# Designing a minibinder against a DUF814 domain

The surface covered by this binder spanned three neighboring parts of its target, a DUF814 domain-containing protein from Lentisphaerota: a largely hydrophobic set of strands, an adjoining helical patch, and the C-terminal tail. The binder was a helical minibinder of 90 residues.

Target sequence: MWVYPLPQGWMAYAGKTDADNDLLSCSFARKTDYWFHAHAVPGSHVILRGPENCAPDRMLLELAAGIAAWHSKARHSGSCNVDCTLAVNVSKPPGAPPGTVSLSRSRLLKVKPGLWVDSAAPELF

Starting binder: SRRGAEEFRRELRELFRSFVRDLAELRDSGLDEREFLMAFSDLLQDYVRQFRRLRAEVSSAEKERLYEEKRQEMEAALREFVQEIEARFQ

Modelled complex:
């Protein structure tokens, strides 16, 4: 499990394995968390969680999407489409293999793959 | 005032020590991965909230310096703890 502190008390959690992805998407996620996965390519599931009753701004969504793209087969592309939805919209179909989920709705964010926490890292506190 | 800055320094030090203690207790808790991550998320949100409340007490250059120094220490402790999480839950 990769853990990424983000600005203003936000955290991103990325799965290293299919078992991690199931744990994040099916057990760890709360209904108000955001879920991310690089569109149509193998990659980590990413959960974005923040303070109670706070919605993430566009920058936080793009940071989390960048993490998902970084932990995907699209890591070295110049840009990557990333599925983004509320975790409540993510479900595990009966009999689905580990790491496989279904989305009832999502939107695409186009981002550059990257761990922006490794450069001029956003201040968590 | 000097008294105000000394009180502010003490508040910052106490918060940092509490943060480090609570991280250590979580590390040694024996929780499974799901429960560990849930507890970590709640602990962090609580300390971010407490630390940011202290930002409102920054009323001088000395207090600003103290606040920034402690912020860096808080972030360093957190980053070390995250490395331990990543090693534990491969």

Binder helix 2 lay across target M11, Y13, L23 and F28, while helix 3 ran along V3, P5 and the tail. All three binder helices touched the target's terminal F125. All structures and changes in binding described here were computed, and none was measured experimentally. Each trial was made from, and compared with, the running best.

## Trial 1: E33Y

E33Y was predicted to diminish binding sharply. In helix 2, binder E33 had packed against target L23, close to the like-charged D20. Tyrosine removed that charge, kept L23 and reached target M1. These contacts did not explain the loss, though the bulky ring may have fitted poorly.

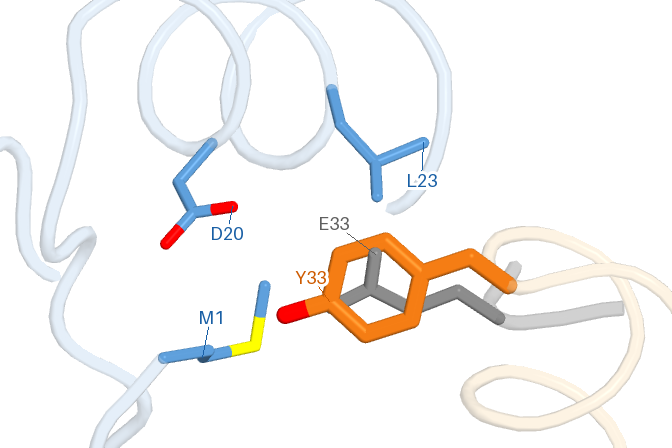
E33Y near target M1, D20 and L23, with the old side chain gray, the new one orange and target residues blue. Throughout, dashed lines are the polar contacts of just the one model drawn; the discussion ignores those that don't recur across predictions.

## Trial 2: R52I + R71W

With R52I + R71W, computed binding went down steeply. Binder R52 in helix 2 had touched target Q8 and hydrogen-bonded to the L124 backbone, while R71 in helix 3 lay against E123 and F125. The variant could not be placed reliably. Losing two positive charges beside the acidic tail was a plausible cause.

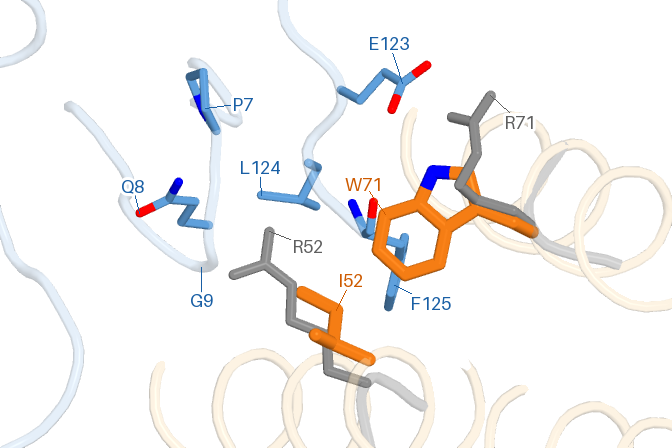
R52I + R71W laid onto the earlier design's pose, with target Q8, E123, L124 and F125.

## Trial 3: M38L + L78Y

The calculation strongly disfavored M38L + L78Y. Binder M38 in helix 2 had rested on target F28, and L78 in helix 3 on P5 and L124. No dependable binding mode emerged. Either a branched leucine or a larger, more polar tyrosine could have disturbed this hydrophobic packing.

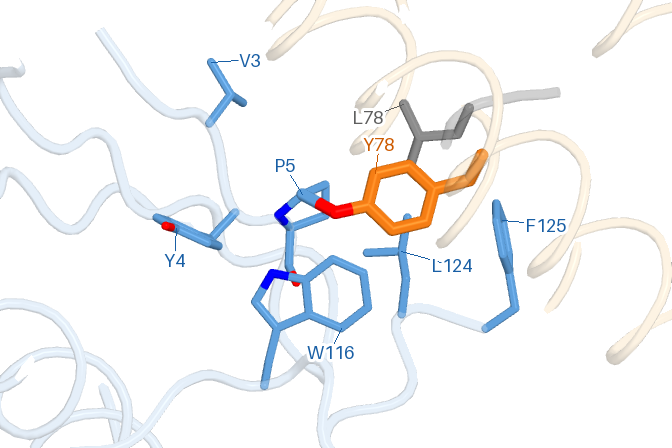
L78Y beside target V3, P5, L124 and F125.

## Trial 4: V48S + F89Y

V48S + F89Y was far inferior by the score. In helix 2, binder V48 had touched target G9 and F125, whereas the small, polar serine kept only F125. In the binder's end loop, position 89 traded a backbone hydrogen bond with target M1 for one with K16. Either change could have been responsible.

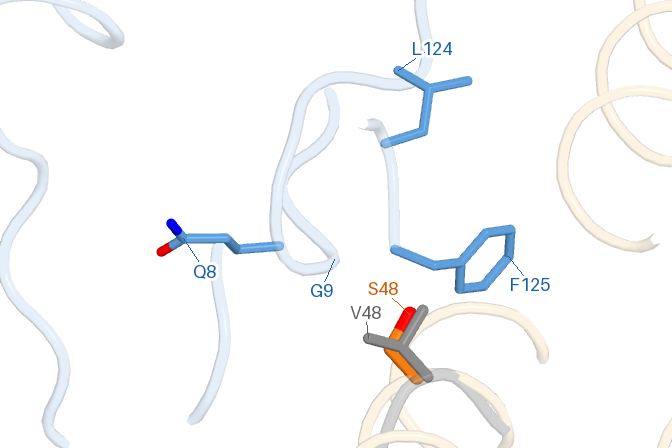
V48S near target Q8, G9, L124 and F125.

## Trial 5: R52E

R52E was expected to reduce affinity greatly. The arginine's contacts with target Q8 and the L124 backbone gave way to an uncertain complex. Glutamate cannot donate that hydrogen bond and may be repelled by the acidic tail. As in trial 2, the likely lesson was that this design depended on R52.

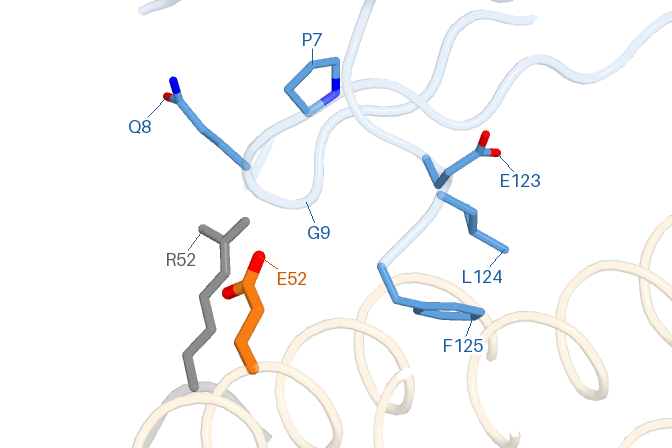
R52E beside target Q8, E123, L124 and F125.

## Trial 6: R34Q

Computed binding fell substantially with R34Q. Binder R34 in helix 2 had packed on target S27 and hydrogen-bonded to its backbone. The shorter glutamine touched L23 and S27 without making that bond, and binder L44 and L78 lost contact with target L124. Arginine's reach may have helped seat the whole helix.

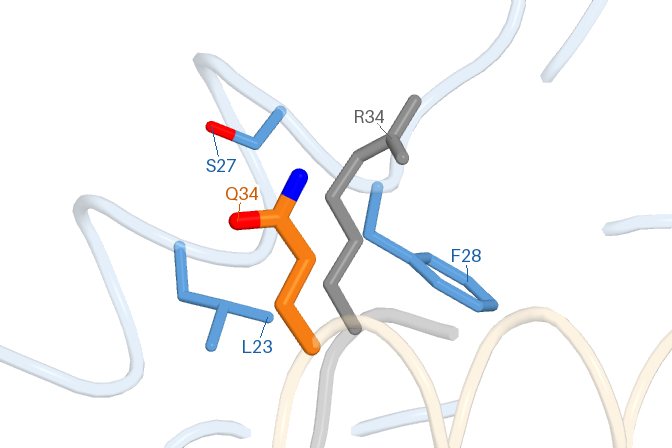
R34Q with target L23, S27 and F28.

## Trial 7: E75Q

E75Q left predicted binding essentially unchanged. Binder E75 in helix 3 had hydrogen-bonded to the backbone of target L124 and F125. Glutamine kept the L124 bond and shifted its packing from F125 to E123. Binder R71 now bonded to the F125 backbone, and R79 formed a salt bridge with target E123, perhaps compensating. The mutation was not kept.

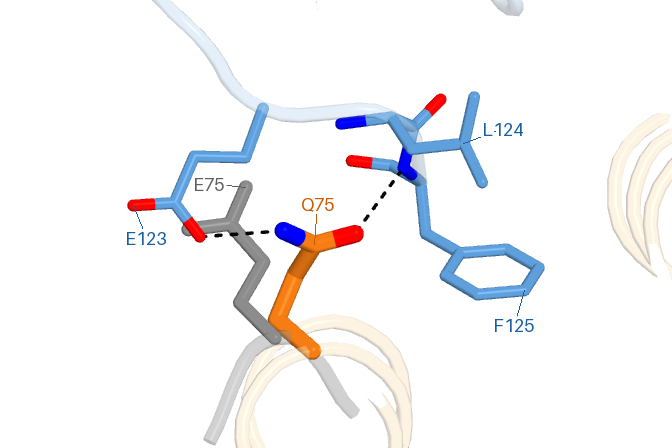
E75Q beside target E123, L124 and F125.

## Trial 8: D42W + F51L

D42W + F51L was heavily disfavored by the calculation. In helix 2, binder D42 had formed a salt bridge with target R30, and F51 had packed against F125. The variant's position was unresolved. Tryptophan cannot make the salt bridge and leucine offers less surface than an aromatic ring, so both were suspects.

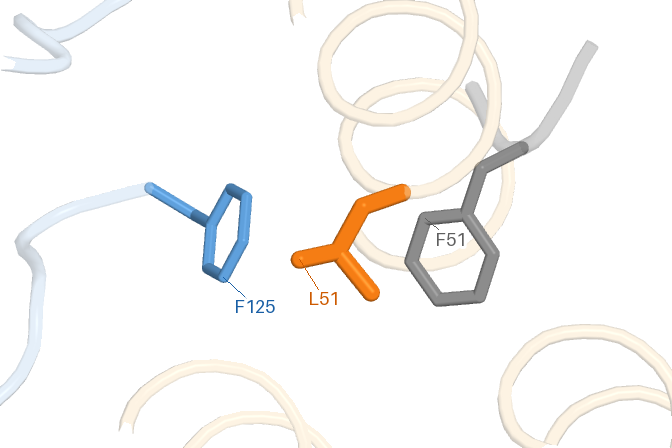
F51L next to target F125.

## Trial 9: M38L + F51L

M38L + F51L was predicted to diminish binding severely. It altered the binder's packing partners for target F28 and F125, and no convincing complex resulted. Both mutations had appeared in earlier disfavored pairs, but neither was tested alone, so their effects could not be separated.

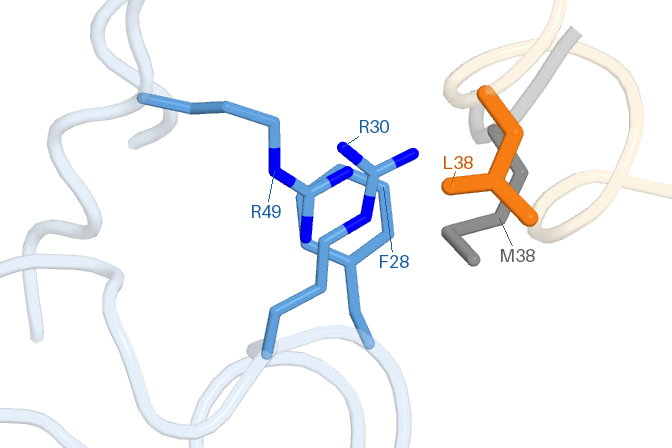
M38L near target F28, R30 and R49.

## Trial 10: V82Y + F89M

By the score, V82Y + F89M was much inferior. At position 82 in helix 3, tyrosine kept valine's packing on target V3 and added a hydrogen bond to its backbone, while binder E86 lost its own bond there and its contact with W2. Binder M89 packed on M1 and V3 but lacked the earlier backbone bond to M1. The new contacts apparently did not repay those displaced.

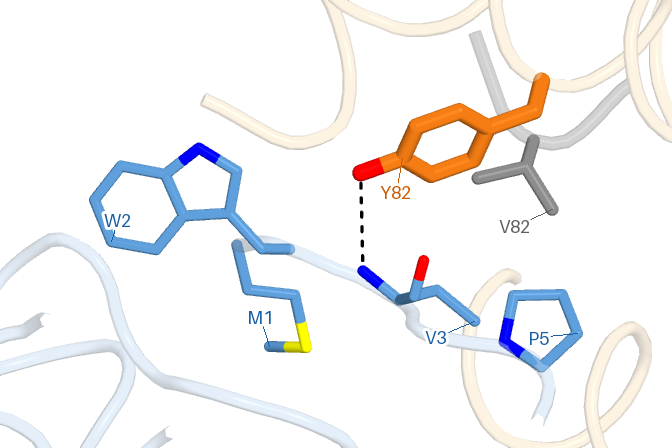
V82Y alongside target M1, W2, V3 and P5.

## Trial 11: E33Q

E33Q was expected to enhance affinity greatly, and it became the running best. Glutamine preserved the packing on target L23 while removing the negative charge near D20. Since tyrosine had also removed that charge, the gain probably required both neutrality and a side chain close to glutamate in size.

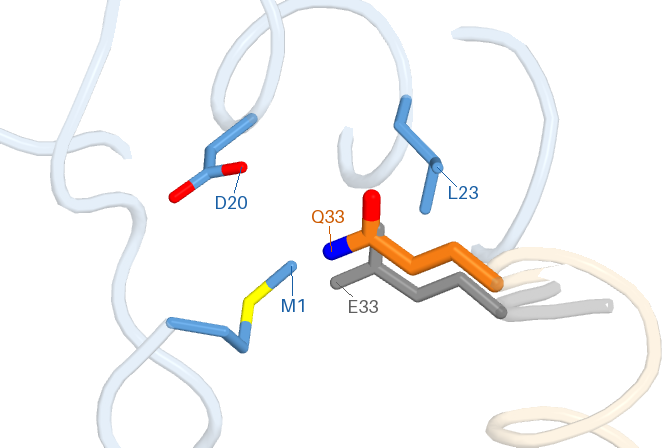
E33Q near target M1, D20 and L23.

## Trial 12: F19W + E75R

Added to the E33Q design, F19W + E75R sent computed binding far down. Binder W19 in helix 1 touched target F125, as phenylalanine had. R75 hydrogen-bonded to the backbone of E123 and L124 instead of L124 and F125, and binder R52 lost its bond to L124. Two larger side chains may have unsettled the tail.

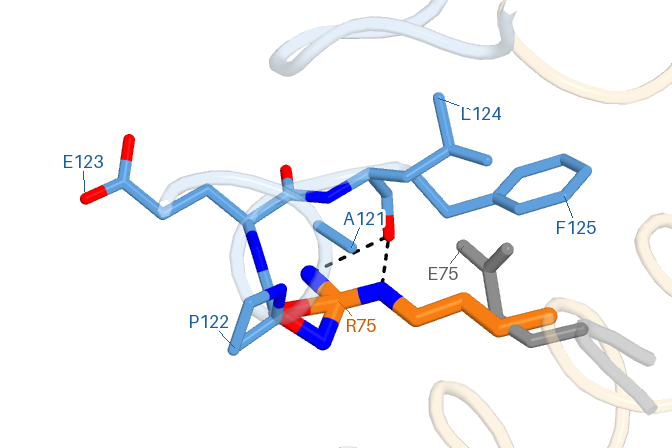
E75R beside target residues A121 to F125.

## Trial 13: M38F + L78W

The calculation disfavored M38F + L78W by a wide margin. Binder F38 kept target F28 and added S27, while W78 exchanged P5 for M11 and retained L124 and F125. Elsewhere, binder Q33 left L23, R34 stopped packing on S27, and R52 lost its L124 bond. The extra bulk seemed to shift the binder.

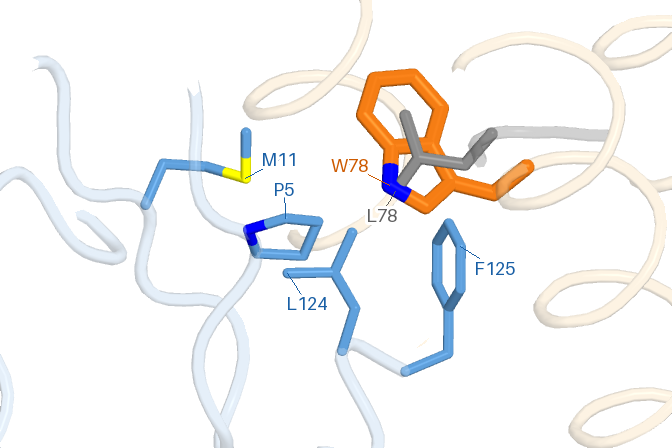
L78W among target P5, M11, L124 and F125.

## Trial 14: S41F

A large drop in affinity was predicted for S41F. In helix 2, binder S41 had sat against target F28 and hydrogen-bonded to R49. The variant had no trustworthy placement. Phenylalanine lacks the hydroxyl and was probably too big for this central site.

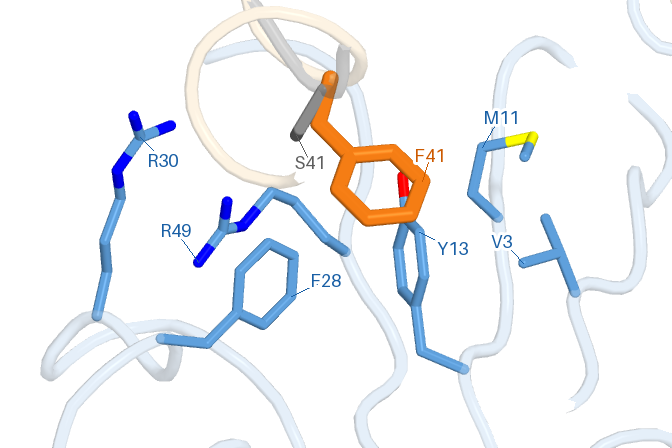
S41F laid onto the earlier design's pose, with target M11, Y13, F28 and R49.

## Trial 15: F40K + Y47W

F40K + Y47W proved far inferior by the score. In helix 2, binder F40 had covered target M11 and Y13, whereas Y47 only grazed F125. The complex became uncertain. Placing a charge on the hydrophobic strands looked the likelier cause, although this was not isolated.

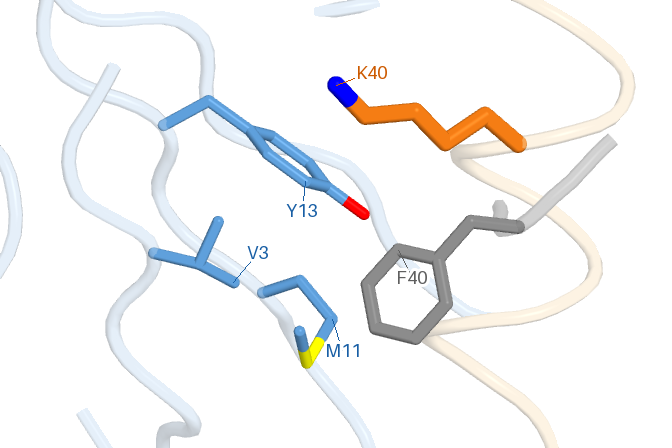
F40K facing target V3, M11 and Y13.

## Trial 16: V48H + E75D

V48H + E75D was predicted to boost binding and became the running best. Binder V48 had been packing on target L124 and F125. Histidine kept F125, reached Q8, G9 and P51, and hydrogen-bonded to the Q8 backbone. The shorter D75 retained both backbone bonds to the tail, with packing only on L124.

Binder R49 also gained a salt bridge with target E52, and R79 a bond to the P122 backbone, while R52 lost its Q8 and L124 contacts. Histidine may have taken over some of that anchoring, but neither mutation could be credited alone.

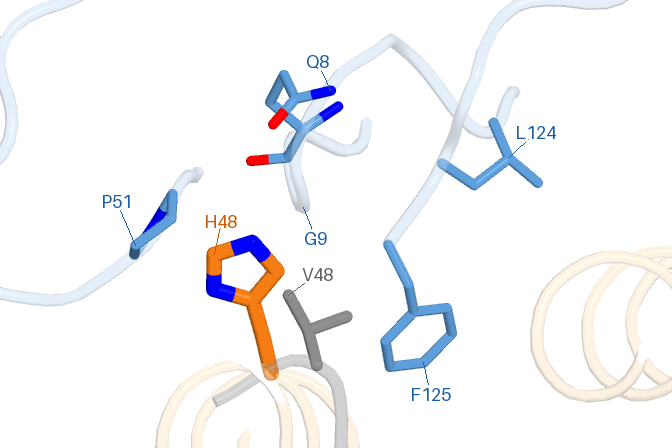
V48H among target Q8, G9, P51, L124 and F125.

## The best design

The overall best carried E33Q + V48H + E75D. It was far superior to the start by the score, and its interface was predicted with confidence.

Final binder: SRRGAEEFRRELRELFRSFVRDLAELRDSGLDQREFLMAFSDLLQDYHRQFRRLRAEVSSAEKERLYEEKRQEMDAALREFVQEIEARFQ

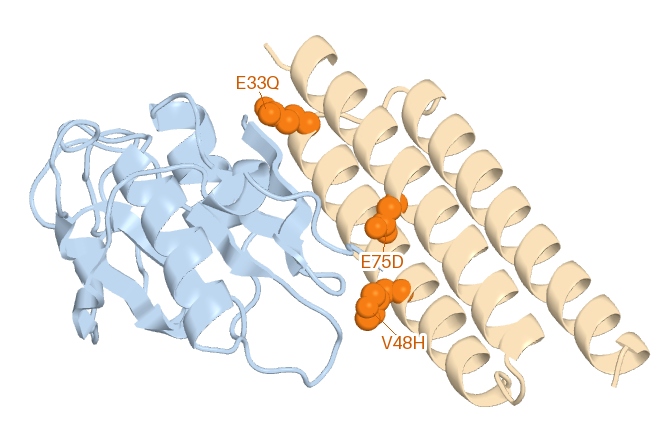
The final complex, with the target pale blue, the binder pale orange and side chains that differ from the start as orange spheres.

## What this target wants

The predictions favored a hydrophobic center: binder L37, M38, F40 and L44 over target M11, Y13 and F28, with a small hydrogen-bonding serine at 41. Binder F19, F51, M74 and L78 surrounded target F125, and V82 covered V3 and P5.

Around that center, the calculations favored closely matched polar groups: neutral, modestly sized Q33 near target D20, long R34 at S27, and acidic D42 opposite R30. Binder H48 at the Q8 loop was favored together with D75 at the tail, where R71 paired with target E123.

The predictions argued against negative charge at binder positions 33 and 52, and against a large ring at 33 or 41. Paired mutations suggested similar caution about bulk at 78 and 82 and charge at 40. Extra contacts alone were a poor guide, since several disfavored variants gained them while disturbing existing hydrogen bonds.